The target is a fungal protein from the sordariomyceta, annotated as having a lipocalin/cytosolic fatty-acid binding domain.

Target sequence: MKCSTFIALFSFSFAVIADFDMYHGKWMVLGEFEVDRDIWQIFQTDPNCDQAWNTPVTDDSYDVSGNKLGVRCVGSGCDGSNDPWDIDLVEMHYSNNPLYHWTIYKNRDSYAMIGLDGRVYGNCDPFPSVSYYCPQFASWIRGDRKFRCYTQFTAAQINEGRNNH

Starting nanobody: QVQLQESGGGLVQAGGSLRLSCAASGRTVDDYTMGWFRQAPGKEREFVTAIILLGDITNYADSVKGRFTISRDNAKNTAYLQMNSLKPEDTAVYYCAGQLGLSYTDSDYYNYWGQGTQVTVSS

Predicted starting complex, target first:
Amino acid sequence: MKCSTFIALFSFSFAVIADFDMYHGKWMVLGEFEVDRDIWQIFQTDPNCDQAWNTPVTDDSYDVSGNKLGVRCVGSGCDGSNDPWDIDLVEMHYSNNPLYHWTIYKNRDSYAMIGLDGRVYGNCDPFPSVSYYCPQFASWIRGDRKFRCYTQFTAAQINEGRNNH
Amino acid sequence: QVQLQESGGGLVQAGGSLRLSCAASGRTVDDYTMGWFRQAPGKEREFVTAIILLGDITNYADSVKGRFTISRDNAKNTAYLQMNSLKPEDTAVYYCAGQLGLSYTDSDYYNYWGQGTQVTVSS
């Protein structure tokens, strides 16, 4: 009978799972006031240059505790196109209200996204091999994909939330 | 949903000063790259200055460096352009603009625009 096997598979088609991709990048400006900033961005898909220049950035920061927004990345995999499997942790603090503050650890529960309350909000996978490079007169932005995170939150929701300090 | 409104324009003699304001509504200015552009009659709109996201980084067109200063007051949700040592060449309509990204000199990357305020510098 075909009906019994279909029912078991059918129940999973209504799960809504979103995702986003995390990029580590640099924003560089050459000139009298040189800028060399490590930045983080999240995208729903691989960005083109219009998207790279228009997508909100989050600072690379040593301290993202309390109300301090930013991304703290520890490990040799953090910089540039370095291997994301060499990242020991990423603490992402995108927003205070709503609270978007999660940490992933290497080899902990399949890179579970762990909130301040100790609950799991999703999981991420190392997901390298995509980069962008977008020059504009005397400046450029570049990014290397580090993770794809599977969660109920989209890139758009998180980027919108950061505007509501 | 951001609306921007410039004020503070007017007529001033060369060597004088003006302070333009750009009041924002709907969202806070500290989440945006805020820019000022100007357009003289018969000319293309040109970049004047910007204060980039997070408030720490400013950039100025060469023609205004040392004379103009951009700032913002997050409590009043307002960006400012202080214009000193004004020259007749500074005569233009001044526009404030906002974006969520980092391409601060290219007007095509700004999604929110004010209606403009006239600055006229007489010799």

The site includes target strand residues Trp27, Val29, Val35 and Arg37, helical Asp50, Trp53 and Asn54, and loops containing Pro56, Val57 and Arg162. Numbering is sequential along each chain, and substitutions are always in the nanobody. Nothing here is measured: all structures and binding effects are model predictions.

### Candidate 1

Asp30 to Lys in CDR1, with Gln99 to Tyr in CDR3, scores below the starting design. Asp30 has no stable contact, and Gln99 only grazes target Trp53 and Asn54. The variant cannot be placed confidently, and such sparse contacts do not explain why.

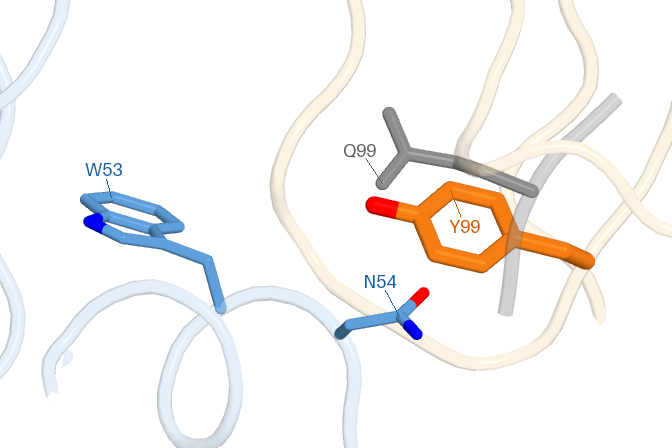
Gln99 to Tyr near Trp53 and Asn54, with the old side chain gray, the new one orange and target residues blue. Dashes in these pictures mark polar contacts in a single prediction; the text goes by what most predictions agree on, which may be fewer bonds.

### Candidate 2

With CDR3's Leu100 to Val, Gly101 to Tyr and Tyr104 to Phe, predicted affinity decreases. Leu100 originally rests on target Pro56, Tyr104 on Trp27, and Gly101 skims target residues 53 to 55. No reliable pose emerges, perhaps because tyrosine needs room that glycine does not.

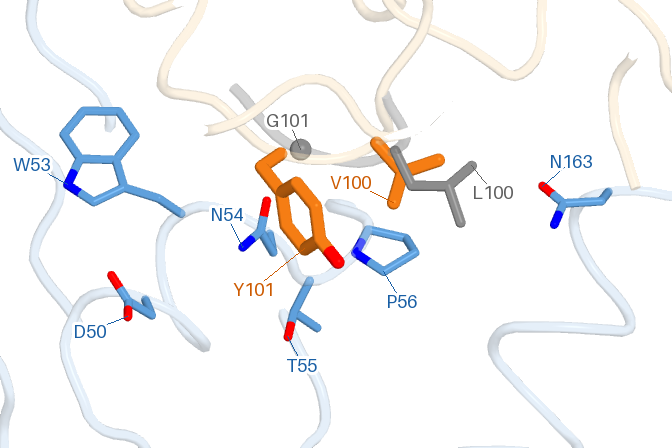
Leu100 to Val and Gly101 to Tyr, laid onto the earlier pose, near target Trp53, Asn54 and Pro56.

### Candidate 3

Ile57 to Pro in CDR2, plus Leu100 to Ile and Leu102 to Ile in CDR3, gives a predicted loss. Ile57 starts against target Trp27, Val35 and Arg37, and Leu102 against Trp27, Trp53 and Val57. The new placement is uncertain. Proline could distort CDR2, but three contact residues change at once.

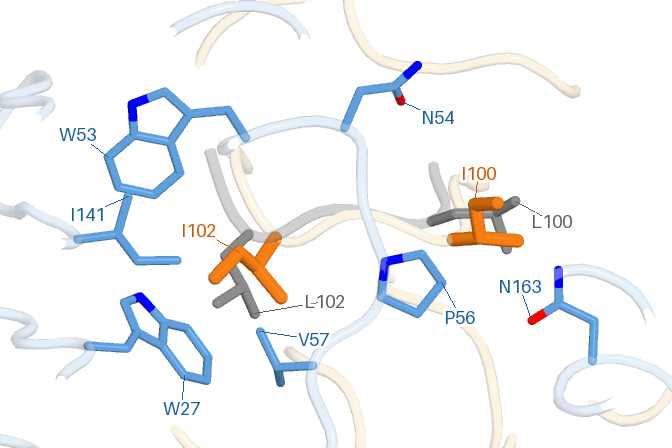
Leu102 to Ile and Leu100 to Ile beside target Trp27, Trp53, Pro56 and Val57.

### Candidate 4

Pairing Ile52 to Leu in CDR2 with Leu102 to His is predicted to weaken binding. Both original side chains touch target Trp27, and the variant finds no convincing pose. Polar histidine may suit this greasy patch poorly.

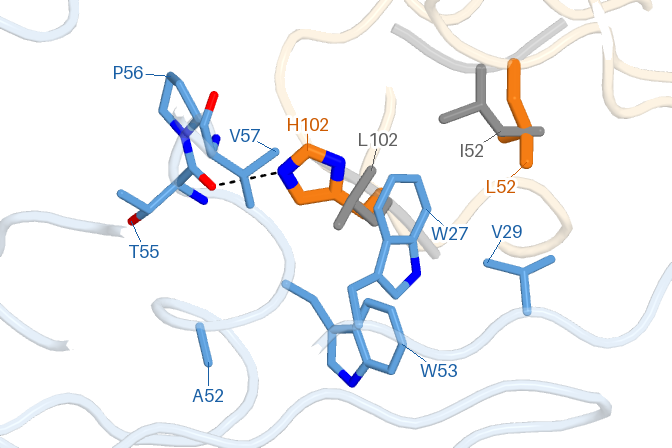
Leu102 to His and Ile52 to Leu around target Trp27, Trp53 and Val57.

### Candidate 5

Arg27 to Ser in CDR1, with Leu102 to Asn and Tyr109 to Ser in CDR3, is less likely to bind, by the model. Arg27 initially hydrogen-bonds to target Asn164, while Tyr109 bonds to Asp50 and lies against Trp53 and Asn54. Smaller polar replacements probably surrender packing, though the resulting pose is too uncertain to tell.

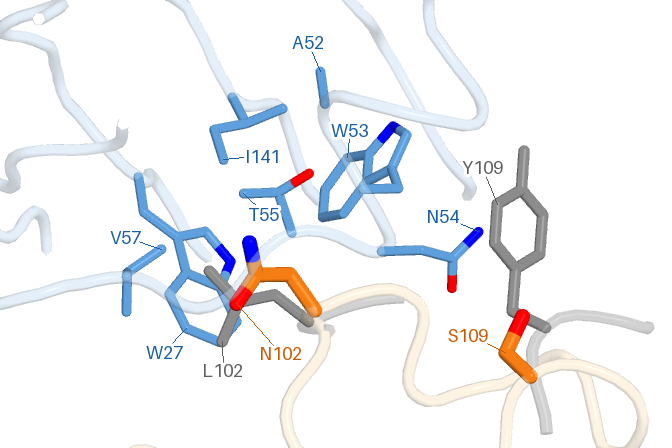
Leu102 to Asn and Tyr109 to Ser near target Trp27, Trp53 and Asn54.

### Candidate 6

Thr28 to Ser in CDR1 and Tyr104 to Arg together score below the start. Thr28 makes no lasting contact, whereas Tyr104 leans on target Trp27. A charge may be unwelcome there, but no dependable pose is available to check.

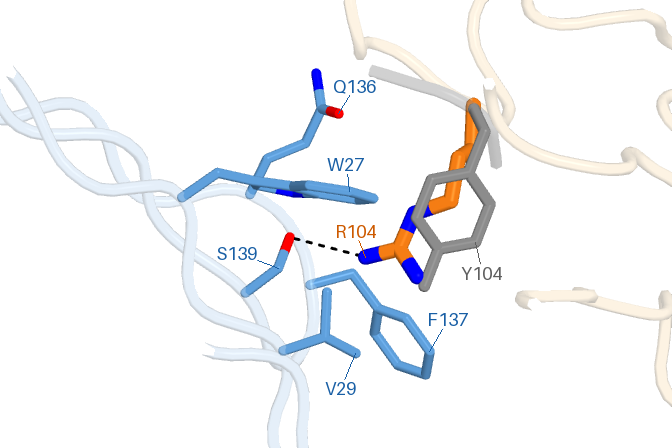
Tyr104 to Arg near target Trp27, Val29 and Gln136.

### Candidate 7

For Leu53 to Arg and Gly55 to Met, both in CDR2, predicted affinity increases. Leu53 only brushes target Val57, but arginine packs against it and hydrogen-bonds to its backbone. Where Gly55 has no regular partner, methionine reaches target Trp27, Val29, Val35, Asp36 and Arg37, plausibly because its flexible, nonpolar chain fits along the strands.

The pose shifts, adding backbone hydrogen bonds from binder Leu100 to target Val57 and from Ser103 to target Trp53, while CDR1 loses contacts with target Asn163 and His165. Both substitutions carry forward.

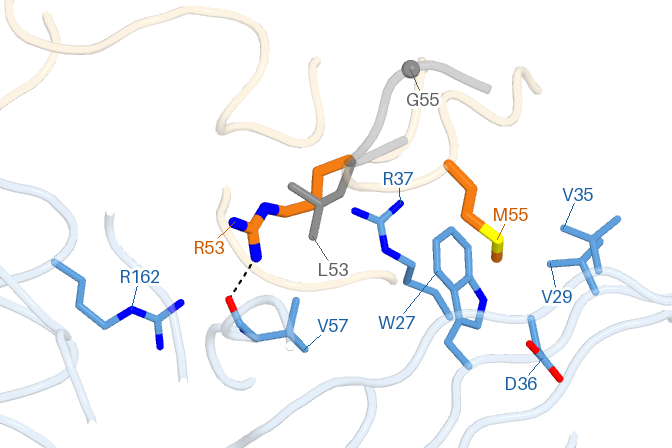
Gly55 to Met and Leu53 to Arg, with the old binder laid onto the new pose, near target Trp27, Val35, Arg37 and Val57.

### Candidate 8

Tyr32 to His in CDR1, with Tyr109 to Leu, scores far below the best design so far. Tyr32 has no consistent target contact, and Tyr109 now rests on target Asn54. The model cannot settle on a pose. Losing the ring at 109 may matter, as may disturbing CDR1.

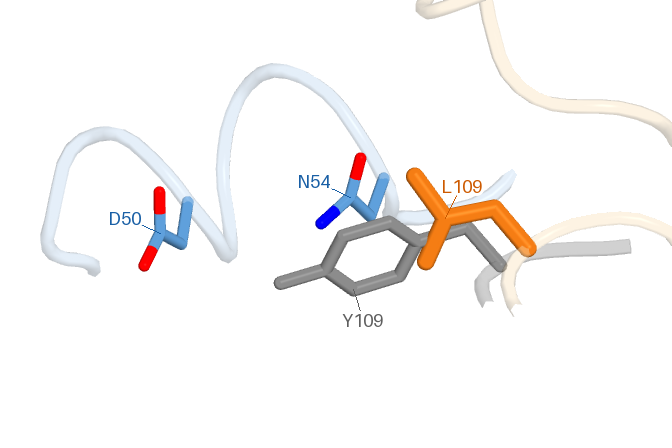
Tyr109 to Leu beside target Asp50 and Asn54.

### Candidate 9

Met55 to Asp with Leu100 to Asn brings a predicted loss. In a shifted pose, aspartate trades methionine's broad packing for a salt bridge to target Arg37. Asn100 still touches target Pro56 and hydrogen-bonds to Asn163, but loses the Arg162 contact and the backbone bond to Val57. The new polar interactions apparently do not repay what is lost.

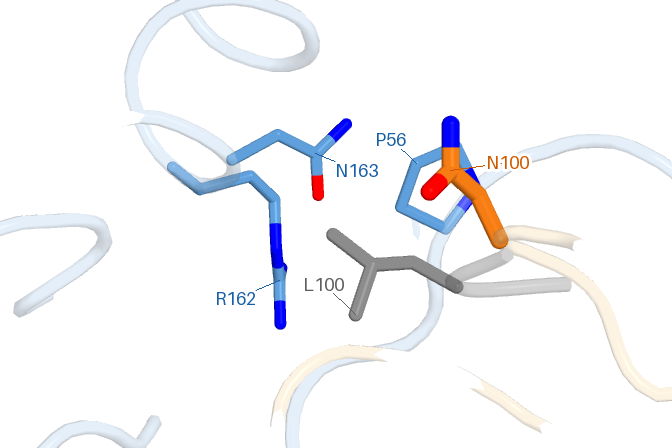
Leu100 to Asn among target Pro56, Arg162 and Asn163.

### Candidate 10

Met55 to Glu and Leu102 to Gln are predicted to weaken binding greatly, leaving no credible pose. Both original residues cover target Trp27 and neighboring valines, where burying charged or polar groups is probably costly.

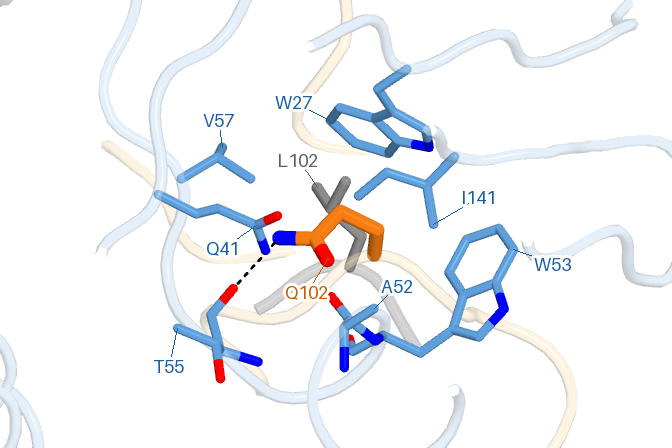
Leu102 to Gln near target Trp27, Trp53 and Val57.

### Candidate 11

Combining Ile52 to Leu, Gly101 to Leu and Leu102 to Ile gives a large predicted loss. Ile52 and Leu102 share target Trp27, and Gly101 lies close to target residues 53 to 56. All the replacements are nonpolar, so the lack of a trustworthy pose suggests a shape problem, possibly crowding at 101.

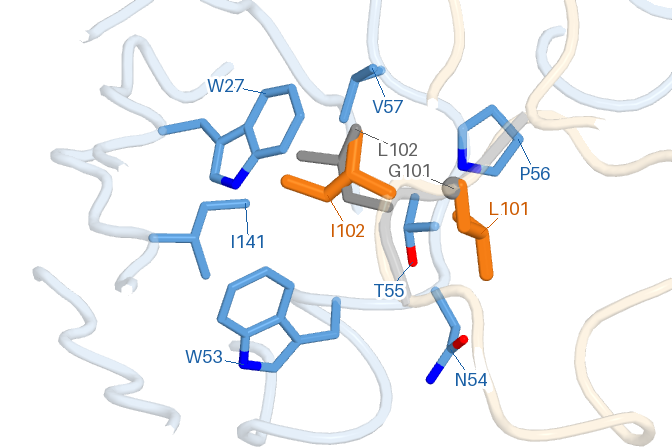
Leu102 to Ile and Gly101 to Leu, laid onto the earlier pose, near target Trp27, Trp53 and Pro56.

### Candidate 12

Gly26 to Ser in CDR1, with Leu102 to Ile, scores above the best design so far. Position 26 goes from no steady contact to grazing target His165. Ile102 keeps target Trp27, Trp53 and the backbone bond to Trp53, exchanging Val57 for Ile141. Binder Ser103 loses hydrogen bonds to target Trp53 and Asn54 but gains one to Gln136.

Isoleucine can evidently fit, which points toward its companion substitutions in candidates 3 and 11. Both changes are kept.

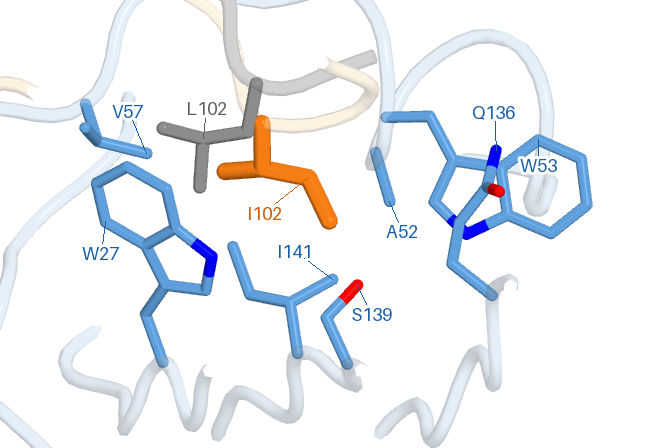
Leu102 to Ile among target Trp27, Trp53, Val57 and Ile141.

### Candidate 13

With Leu54 to Phe and Ile57 to Asp in CDR2, predicted affinity decreases sharply. Leu54 packs against target Arg37 and Asp59, bonding to Arg37 through its backbone, and Ile57 covers target Val29 and Val35. The variant's pose is unresolved. Aspartate probably suits those valines badly, and phenylalanine may be too bulky.

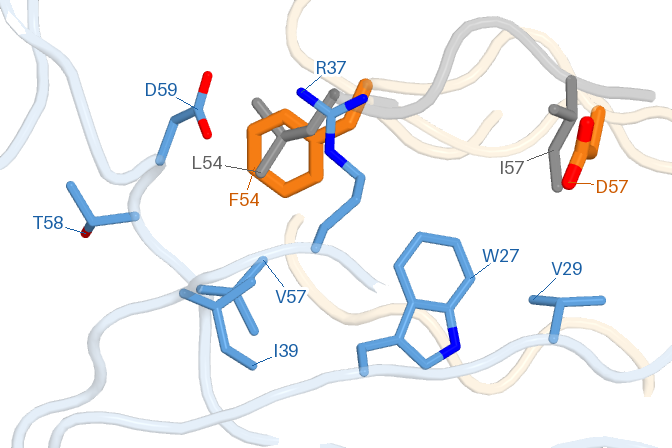
Leu54 to Phe and Ile57 to Asp near target Val29, Arg37 and Asp59.

### Candidate 14

Gly101 to Lys plus Ile102 to Asn is far less likely to bind, by the model, and no clear pose survives. Lysine presumably crowds glycine's place beside target residues 53 to 56, while asparagine replaces hydrocarbon against target Trp27, Trp53 and Ile141.

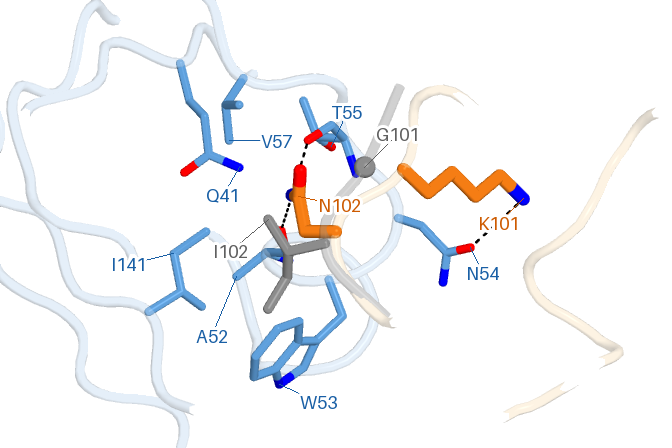
Ile102 to Asn and Gly101 to Lys near target Trp53, Asn54 and Ile141.

### Candidate 15

Arg27 to Ile, Gln99 to His and Tyr104 to Gly yield a predicted gain. Position 27 gives up packing and hydrogen bonding with target Arg162 and merely brushes His165. His99 gains a faint touch on target Asn54, and Gly104 drops tyrosine's contact with Val29.

Elsewhere, binder Leu54 and Ile57 gain target Trp27 as Arg53 leaves it, and Ile102 swaps target Ile141 for Val57. This repacking may help, but the contacts do not clearly explain the gain. All three substitutions stay.

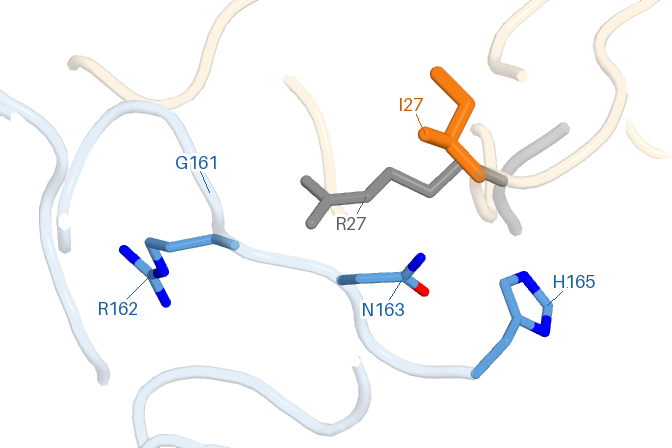
Arg27 to Ile near target Arg162, Asn163 and His165.

### What the predictions favor

Candidate 15 is the best overall, scoring far above the start with a confidently modelled interface. It carries Ser26, Ile27, Arg53, Met55, His99, Ile102 and Gly104.

Final sequence: QVQLQESGGGLVQAGGSLRLSCAASSITVDDYTMGWFRQAPGKEREFVTAIIRLMDITNYADSVKGRFTISRDNAKNTAYLQMNSLKPEDTAVYYCAGHLGISGTDSDYYNYWGQGTQVTVSS

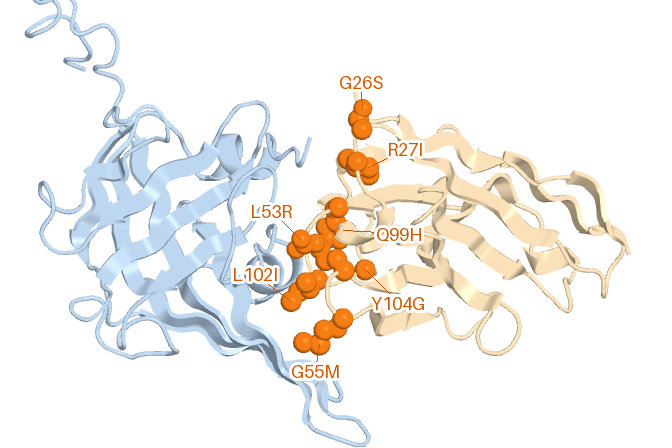
The final complex, with the target pale blue, the binder pale orange and side chains that differ from the start as orange spheres.

Since substitutions always come in groups, individual preferences are inferences. The predictions favor nonpolar side chains around target Trp27, supplied by binder Ile52, Leu54, Met55, Ile57 and Ile102. Position 55 suits a long chain reaching across the strands, and 102 suits leucine or isoleucine against both target tryptophans.

Hydrogen bonds frame this patch, largely through backbone atoms: binder Arg53 and Leu100 bond to target Val57, Leu54 to Arg37, and Ile102 and Ser103 to Trp53. Leucine at 100 also covers target Pro56, and tyrosine at 109 bonds to target Asp50 and packs on Asn54. The original side chains at binder positions 27 and 104 appear dispensable.

The predictions argue against acids at binder positions 55 and 57, polar residues at 102, anything bulky in place of Gly101, and giving up nonpolar packing for a single salt bridge.